# Reading a nanobody interface on DNAJB9, mutation by mutation

The surface this nanobody covers on DnaJ homolog subfamily B member 9 (DNAJB9) spans two helices and the loop between them. It mixes charged side chains with aromatic and aliphatic patches. All structures and binding changes described here are computational predictions, not experimental observations.

Target sequence: MRGKDYFQILGICQNASDDDIKKAYRKMALKYHPDKNSATNAEEKFKEVAEAYGILSDPIKRMTYKSTYWRVVLLVPIPCVPWQSQML

Starting nanobody: QVQLQESGGGLVQAGGSLRLSCAASGNIDDLFSEGWYRQAPGKERELVAGIYVDDNTNYADSVKGRFTISRDNAKNTVYLQMNSLKPEDTAVYYCAVKLFDDPIAGKLKAYWGQGTQVTVSS

Structure prediction before any mutation:
Amino acid sequence: MRGKDYFQILGICQNASDDDIKKAYRKMALKYHPDKNSATNAEEKFKEVAEAYGILSDPIKRMTYKSTYWRVVLLVPIPCVPWQSQML
Amino acid sequence: QVQLQESGGGLVQAGGSLRLSCAASGNIDDLFSEGWYRQAPGKERELVAGIYVDDNTNYADSVKGRFTISRDNAKNTVYLQMNSLKPEDTAVYYCAVKLFDDPIAGKLKAYWGQGTQVTVSS
């Protein structure tokens, strides 16, 4: 079963540091957090952002997610670009 | 820990003005928002005005055009300028600071002042 691309949801690279993950989450929270933005589509987007941060902010959960999500893809150093589903 | 001290409340005639201050002490590096809330007897606490770390503001409809929230980052102080006060503005006003809560995704940690009474006489 395919999971979500949490790095793409936060708009960051797979090699992002802990600090980069935190900064990305906070940027997205200022856009979509229901405390600030009451639009219905903002709530859906913030739930995705919070899910991504919940996984990626914990080094253990992040490593487990990487091993599960990218199991079939060979890792090659590449430029930091927005990720999309890249299944062949 | 964050501690909040409100000041500037009191008794004022209808049509008058008050300026509330809220000084924050402690670590607010993870700031999401600061705001003013009020609670009148027998009513639920409601947001009056909020200011976010990106300087965007939000106001309750009942106070738009009369109240202005502002922040002095050098003093870690948030102000609420209240003009054209009405008897229905009578309430206890609470300062609040909300910080990002890093261990719990999607949650904010809120800190509250003790409240300051605002009474608007007719």

Residues are numbered sequentially along each chain, without an antibody numbering scheme. On the target, one helix presents K22, Y25, R26, A29 and L30, the loop presents H33, D35 and K36, and the other helix presents F46, A50, Y53 and G54. Each variant adds one mutation to the best design so far and is compared with it.

## Aromatic and charged contacts near the target's loop

Versus the starting design, F100Y is predicted to bind about equally well. In the binder's CDR3, F100 rests against target residues Y25, R26 and A29. Tyrosine keeps only the R26 contact but adds a hydrogen bond to that residue's backbone, while binder F32 loses touch with target D35. The new polar bond may offset the lost packing. Phenylalanine stays.

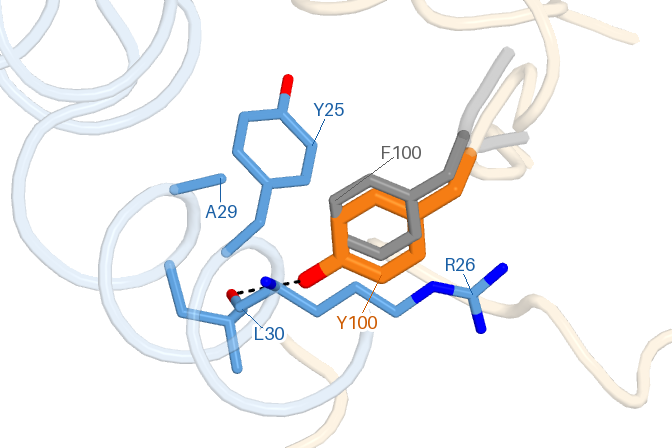
F100Y beside target Y25, R26, A29 and L30, with the old side chain in gray, the new one in orange and target residues in blue. Dashes in these pictures mark polar contacts in a single prediction; a bond that most other predictions lack is treated as absent in the text.

F32Y appears highly detrimental to predicted binding. F32, in CDR1, lies against target L30, H33 and D35. The model cannot place the tyrosine variant reliably, so its contacts are unknown. One possibility is that this site has neither room nor a partner for the added hydroxyl.

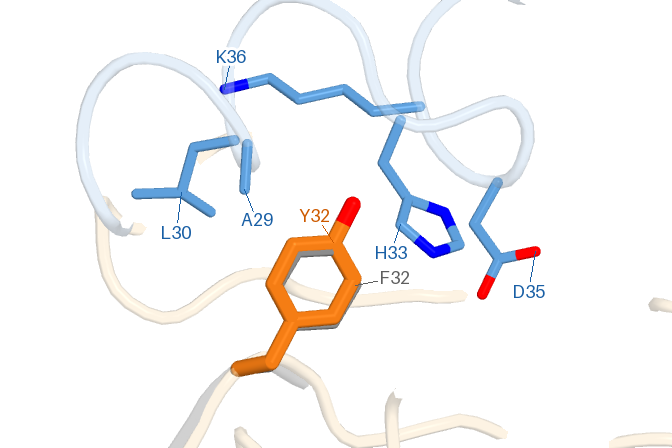
F32Y with target A29, L30, H33, D35 and K36.

Following K98N, the modeled complex shows severely impaired binding. The binder's K98, in CDR3, forms a salt bridge with target D35. No dependable structure emerges for the variant, but asparagine is shorter and uncharged, so it could not reproduce that pairing.

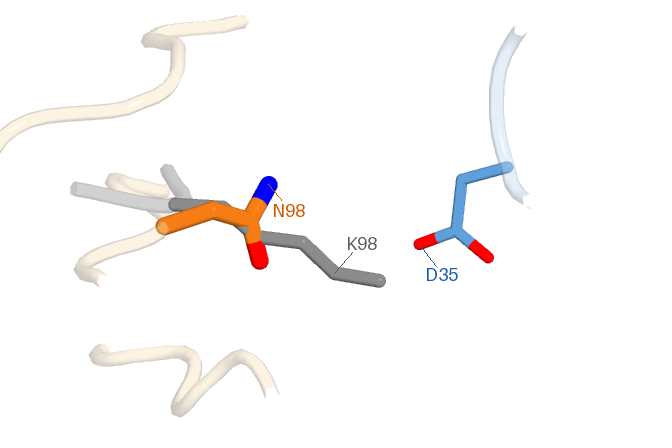
K98N with target D35.

## CDR3 along the helices

The G106Q mutant is expected to bind less tightly than the best design so far, still the starting sequence. G106 uses its backbone to hydrogen-bond with target Y25 and H33. The variant's position on the target is uncertain. Glycine allows close approaches and unusual backbone angles, and a glutamine side chain may interfere with either.

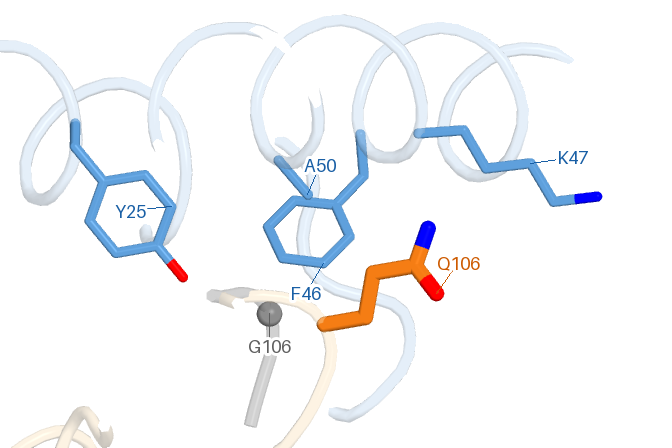
G106Q with target Y25, F46, K47 and A50.

D102L probably makes little difference to computed binding. The binder's D102 forms salt bridges with target K22 and R26. Leucine instead leans on K22 and Y25, and its backbone hydrogen-bonds to target Y53.

The effects spread: binder Y52 gains contact with target L30, and binder A105 with target Y53. Meanwhile binder D30 stops packing against target R26, G106 loses its bond to target H33, and L108 parts from target D35. Gains and losses seem to cancel, and aspartate stays.

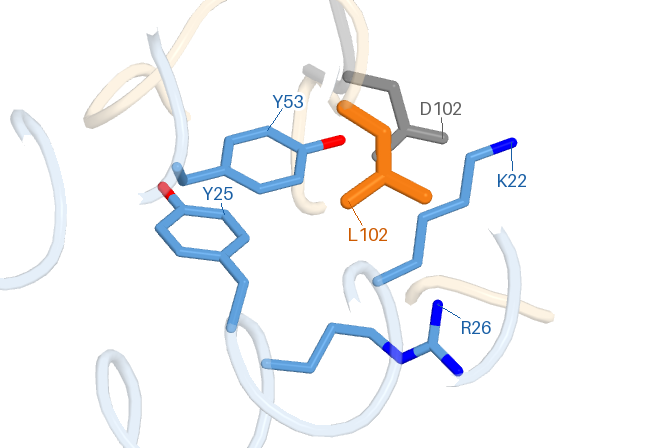
D102L with target K22, Y25, R26 and Y53.

The model suggests that G106R loosens binding relative to the best design so far. As with glutamine, no trustworthy arrangement shows what becomes of the backbone bonds to target Y25 and H33. Both a neutral and a charged side chain fare poorly here, which points toward bulk or backbone geometry as the problem.

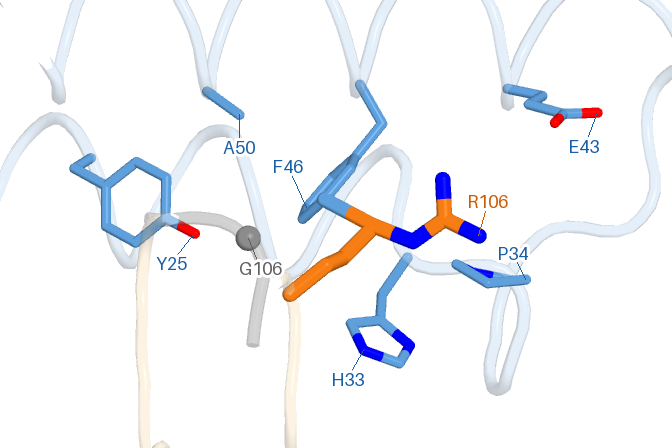
G106R with target Y25, H33, P34, E43, F46 and A50.

## CDR1 and CDR2 at the loop

Against the best design so far, F32W is predicted to bind worse, though the setback is smaller than with tyrosine. The model again leaves the complex unresolved. Both replacements enlarge the side chain and add a polar group, so the site formed by target L30, H33 and D35 may be best matched by a plain phenyl ring.

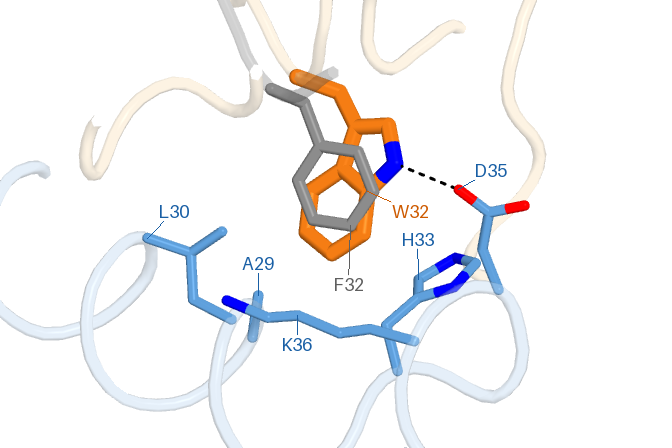
F32W with target A29, L30, H33, D35 and K36.

D54Q appears very damaging to modeled binding. The binder's D54, in CDR2, makes a salt bridge with target K36. Glutamine can form hydrogen bonds but has no negative charge to offer the lysine. Losing that attraction is a plausible cause, although the variant yields no reliable structure to check.

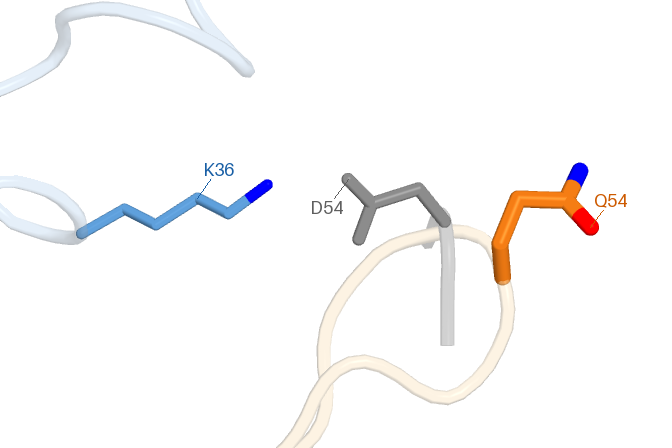
D54Q near target K36, with the variant laid onto the earlier design's pose.

## The tip of CDR3

With A105P, the complex shows improved binding in the model. Alanine at this binder position touches target A50, and proline keeps that contact while also reaching target Y53. Its compact ring suits an aromatic neighbor, and its restricted backbone may hold CDR3 nearer its bound shape. A105P is carried forward in the new best design so far.

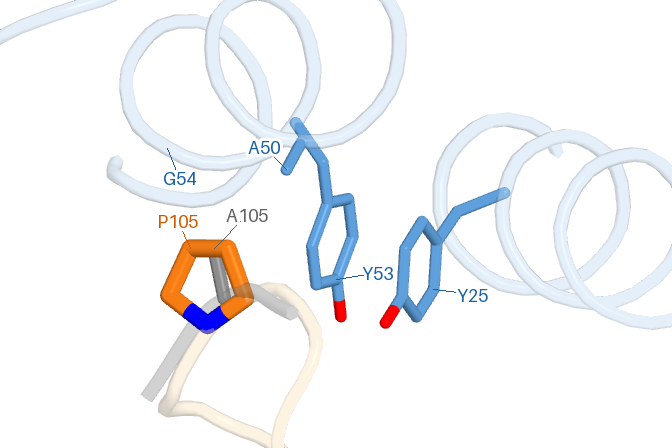
A105P with target Y25, A50, Y53 and G54.

The P105F mutant is predicted to bind far more weakly than that design. Proline nestles against target A50 and Y53, whereas the phenylalanine variant cannot be positioned with confidence. Since it falls so far at a site that accepts alanine and proline, the large ring likely does not fit. Proline stays.

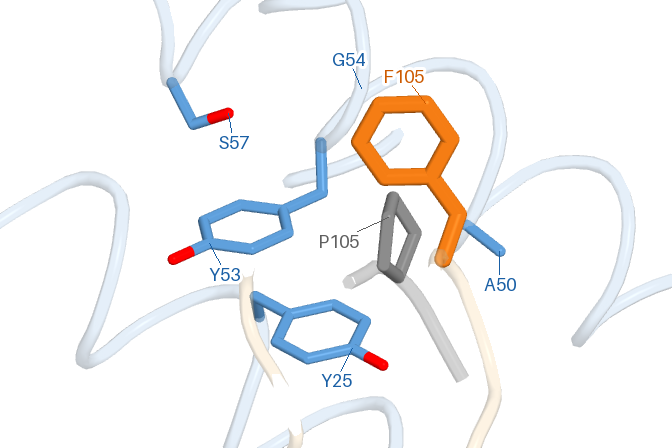
P105F with target Y25, A50, Y53, G54 and S57.

## Around the target's D35 and K36

N58K probably improves binding, according to the model. N58, in the binder's CDR2, has no consistent contact with the target, and lysine only grazes target D35 and K36. A long, positive side chain might feel some attraction to D35, but no salt bridge appears, and such faint contacts do not explain the gain. N58K joins A105P in the best design so far.

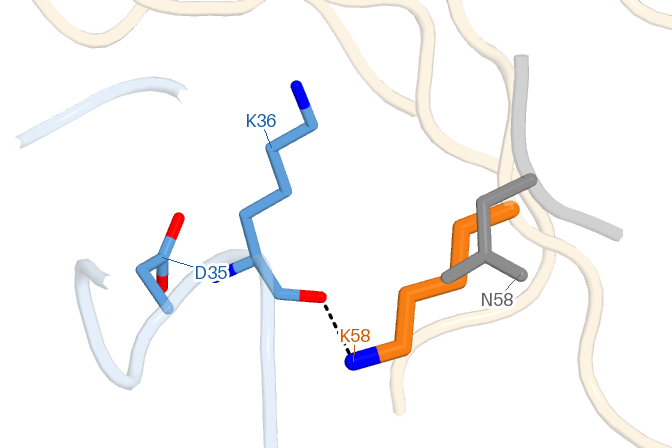
N58K with target D35 and K36.

The modeled complex suggests that N56D leaves binding essentially unchanged. The binder's N56 just brushes target K36, while aspartate lies against it and forms a salt bridge. Binder D54 already pairs with this lysine, so another acid may add too little to repay the cost of shedding water. A new contact need not bring a net gain, and the mutation is not kept.

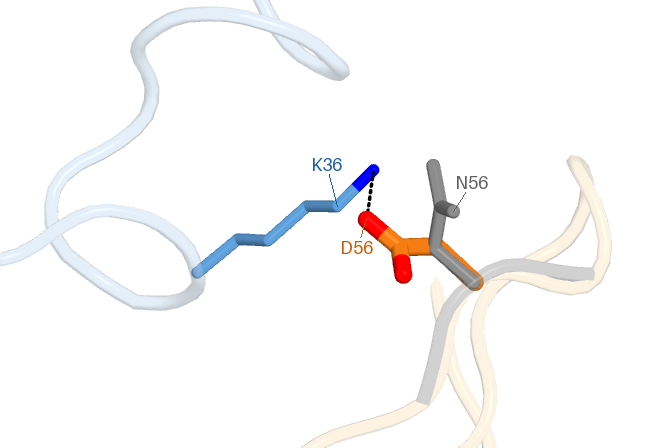
N56D with target K36.

Versus the best design so far, L108V is computed to bind much worse. In CDR3, L108 spans target H33 and D35. The shorter valine reaches only H33, and binder F100 also loses its contact with target A29. Leucine's extra reach seems to help seat CDR3 against the target, so keeping a residue hydrophobic is not enough here.

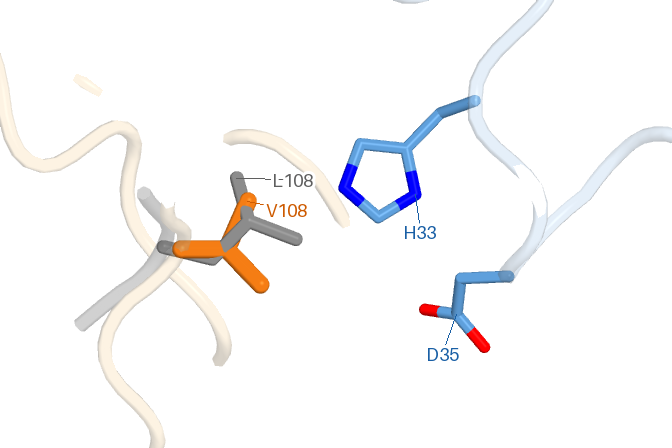
L108V with target H33 and D35.

## CDR3 shape and its neighboring contacts

I104P appears beneficial to predicted binding. The binder's I104 only skims target Y25, and proline makes no lasting target contact at all. The differences lie elsewhere: binder D102 now rests against target Y25 and Y53, and P105 also meets Y25. In exchange, packing is lost between binder D30 and target R26, binder F100 and target Y25, and binder D102 and target K22.

Adjacent prolines may stiffen CDR3 in a shape that better fits the target's tyrosines. I104P is carried forward alongside A105P and N58K.

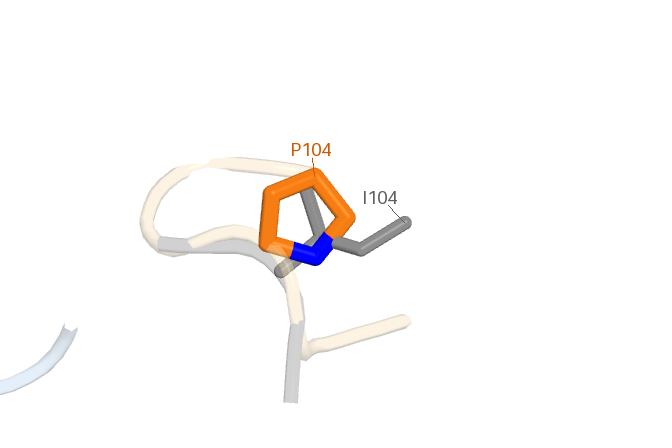
I104P, with no target residue close enough to be drawn.

Following G106R, now made in this proline-containing design, the predicted complex shows sharply impaired binding. Arginine lies against target F46 and A50, but the backbone hydrogen bonds to target Y25 and H33 disappear. Binder D102 loses its packing with target Y25 and Y53, and P105 also leaves Y25.

Binder D30 regains packing with target R26, and D102 a salt bridge with target K22, evidently without making up the loss. As the earlier replacements suggested, a large side chain here seems to disturb the close fit of CDR3.

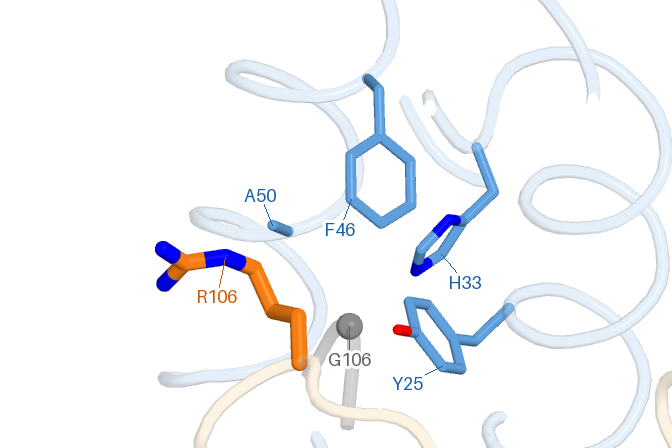
G106R with target Y25, H33, F46 and A50.

The K98R mutant is expected to bind far less tightly than the best design so far. Arginine preserves the salt bridge to target D35. Elsewhere, binder D30 gains packing with target R26 and P105 loses contact with target G54. These shifts hardly account for so large a drop. Taken with K98N, the result suggests that the site needs lysine's shape as well as its charge.

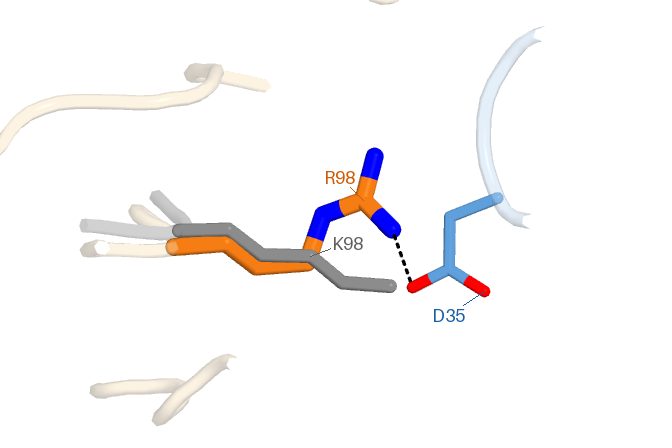
K98R with target D35.

In the model, F100M probably impairs binding severely. In the best design so far, F100 covers target R26, A29 and L30, while methionine touches only R26. Binder D102 loses its salt bridge to target R26, and both D102 and P105 lose contact with target Y25.

There are also gains: a salt bridge from binder D30 to target K22, and contact between binder F32 and target A29. Because tyrosine was tolerated earlier, a rigid aromatic ring may be what supports the surrounding contacts. Phenylalanine stays.

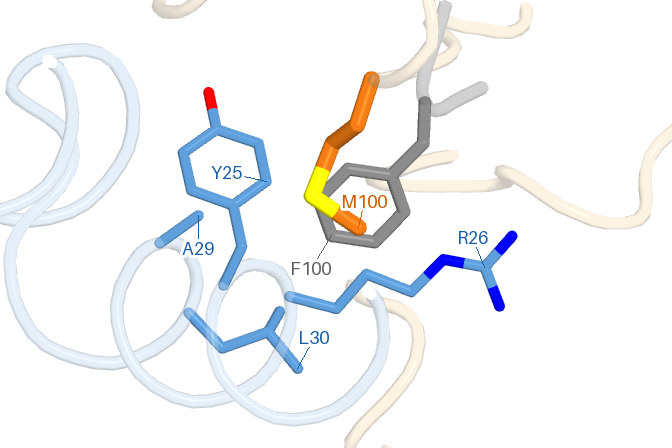
F100M with target Y25, R26, A29 and L30.

## The resulting interface

The best design overall carries N58K, I104P and A105P. It is predicted to bind far better than the starting nanobody, with moderate confidence in the modeled interface.

Final sequence: QVQLQESGGGLVQAGGSLRLSCAASGNIDDLFSEGWYRQAPGKERELVAGIYVDDNTKYADSVKGRFTISRDNAKNTVYLQMNSLKPEDTAVYYCAVKLFDDPPPGKLKAYWGQGTQVTVSS

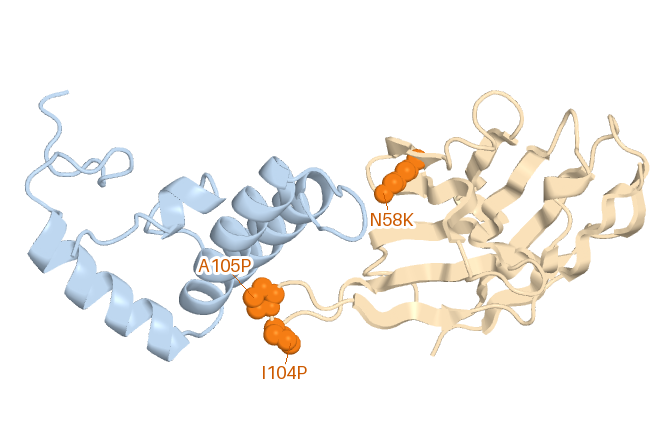
The whole final complex, with the target in pale blue, the binder in pale orange and the side chains that differ from the start as orange spheres.

## What this target wants from a binder

At the target's loop, the predictions favor closely matched charges and shapes: binder K98 paired with target D35, and binder D54 with target K36. They favor phenylalanine at binder position 32, against target L30, H33 and D35, and leucine at 108, long enough to span H33 and D35. Lysine at 58 is also preferred, for reasons the contacts leave unclear, while an extra acid at 56 offers no evident benefit.

Along the helices, the predictions favor an aromatic ring at binder position 100, over target R26, A29 and L30. They also favor a compact CDR3 tip: proline at 104, apparently for shape, proline at 105 against target Y25, A50, Y53 and G54, and glycine at 106, whose backbone bonds to target Y25 and H33. Position 102 is more forgiving, with aspartate and leucine faring alike in the starting design.

The changes to avoid, by these predictions, are removing the charge at binder position 54 or 98, enlarging 32, placing bulky side chains at 105 or 106, shortening 108 and losing the ring at 100. Even conservative swaps such as F32Y, K98R and L108V carry a large predicted cost on this surface.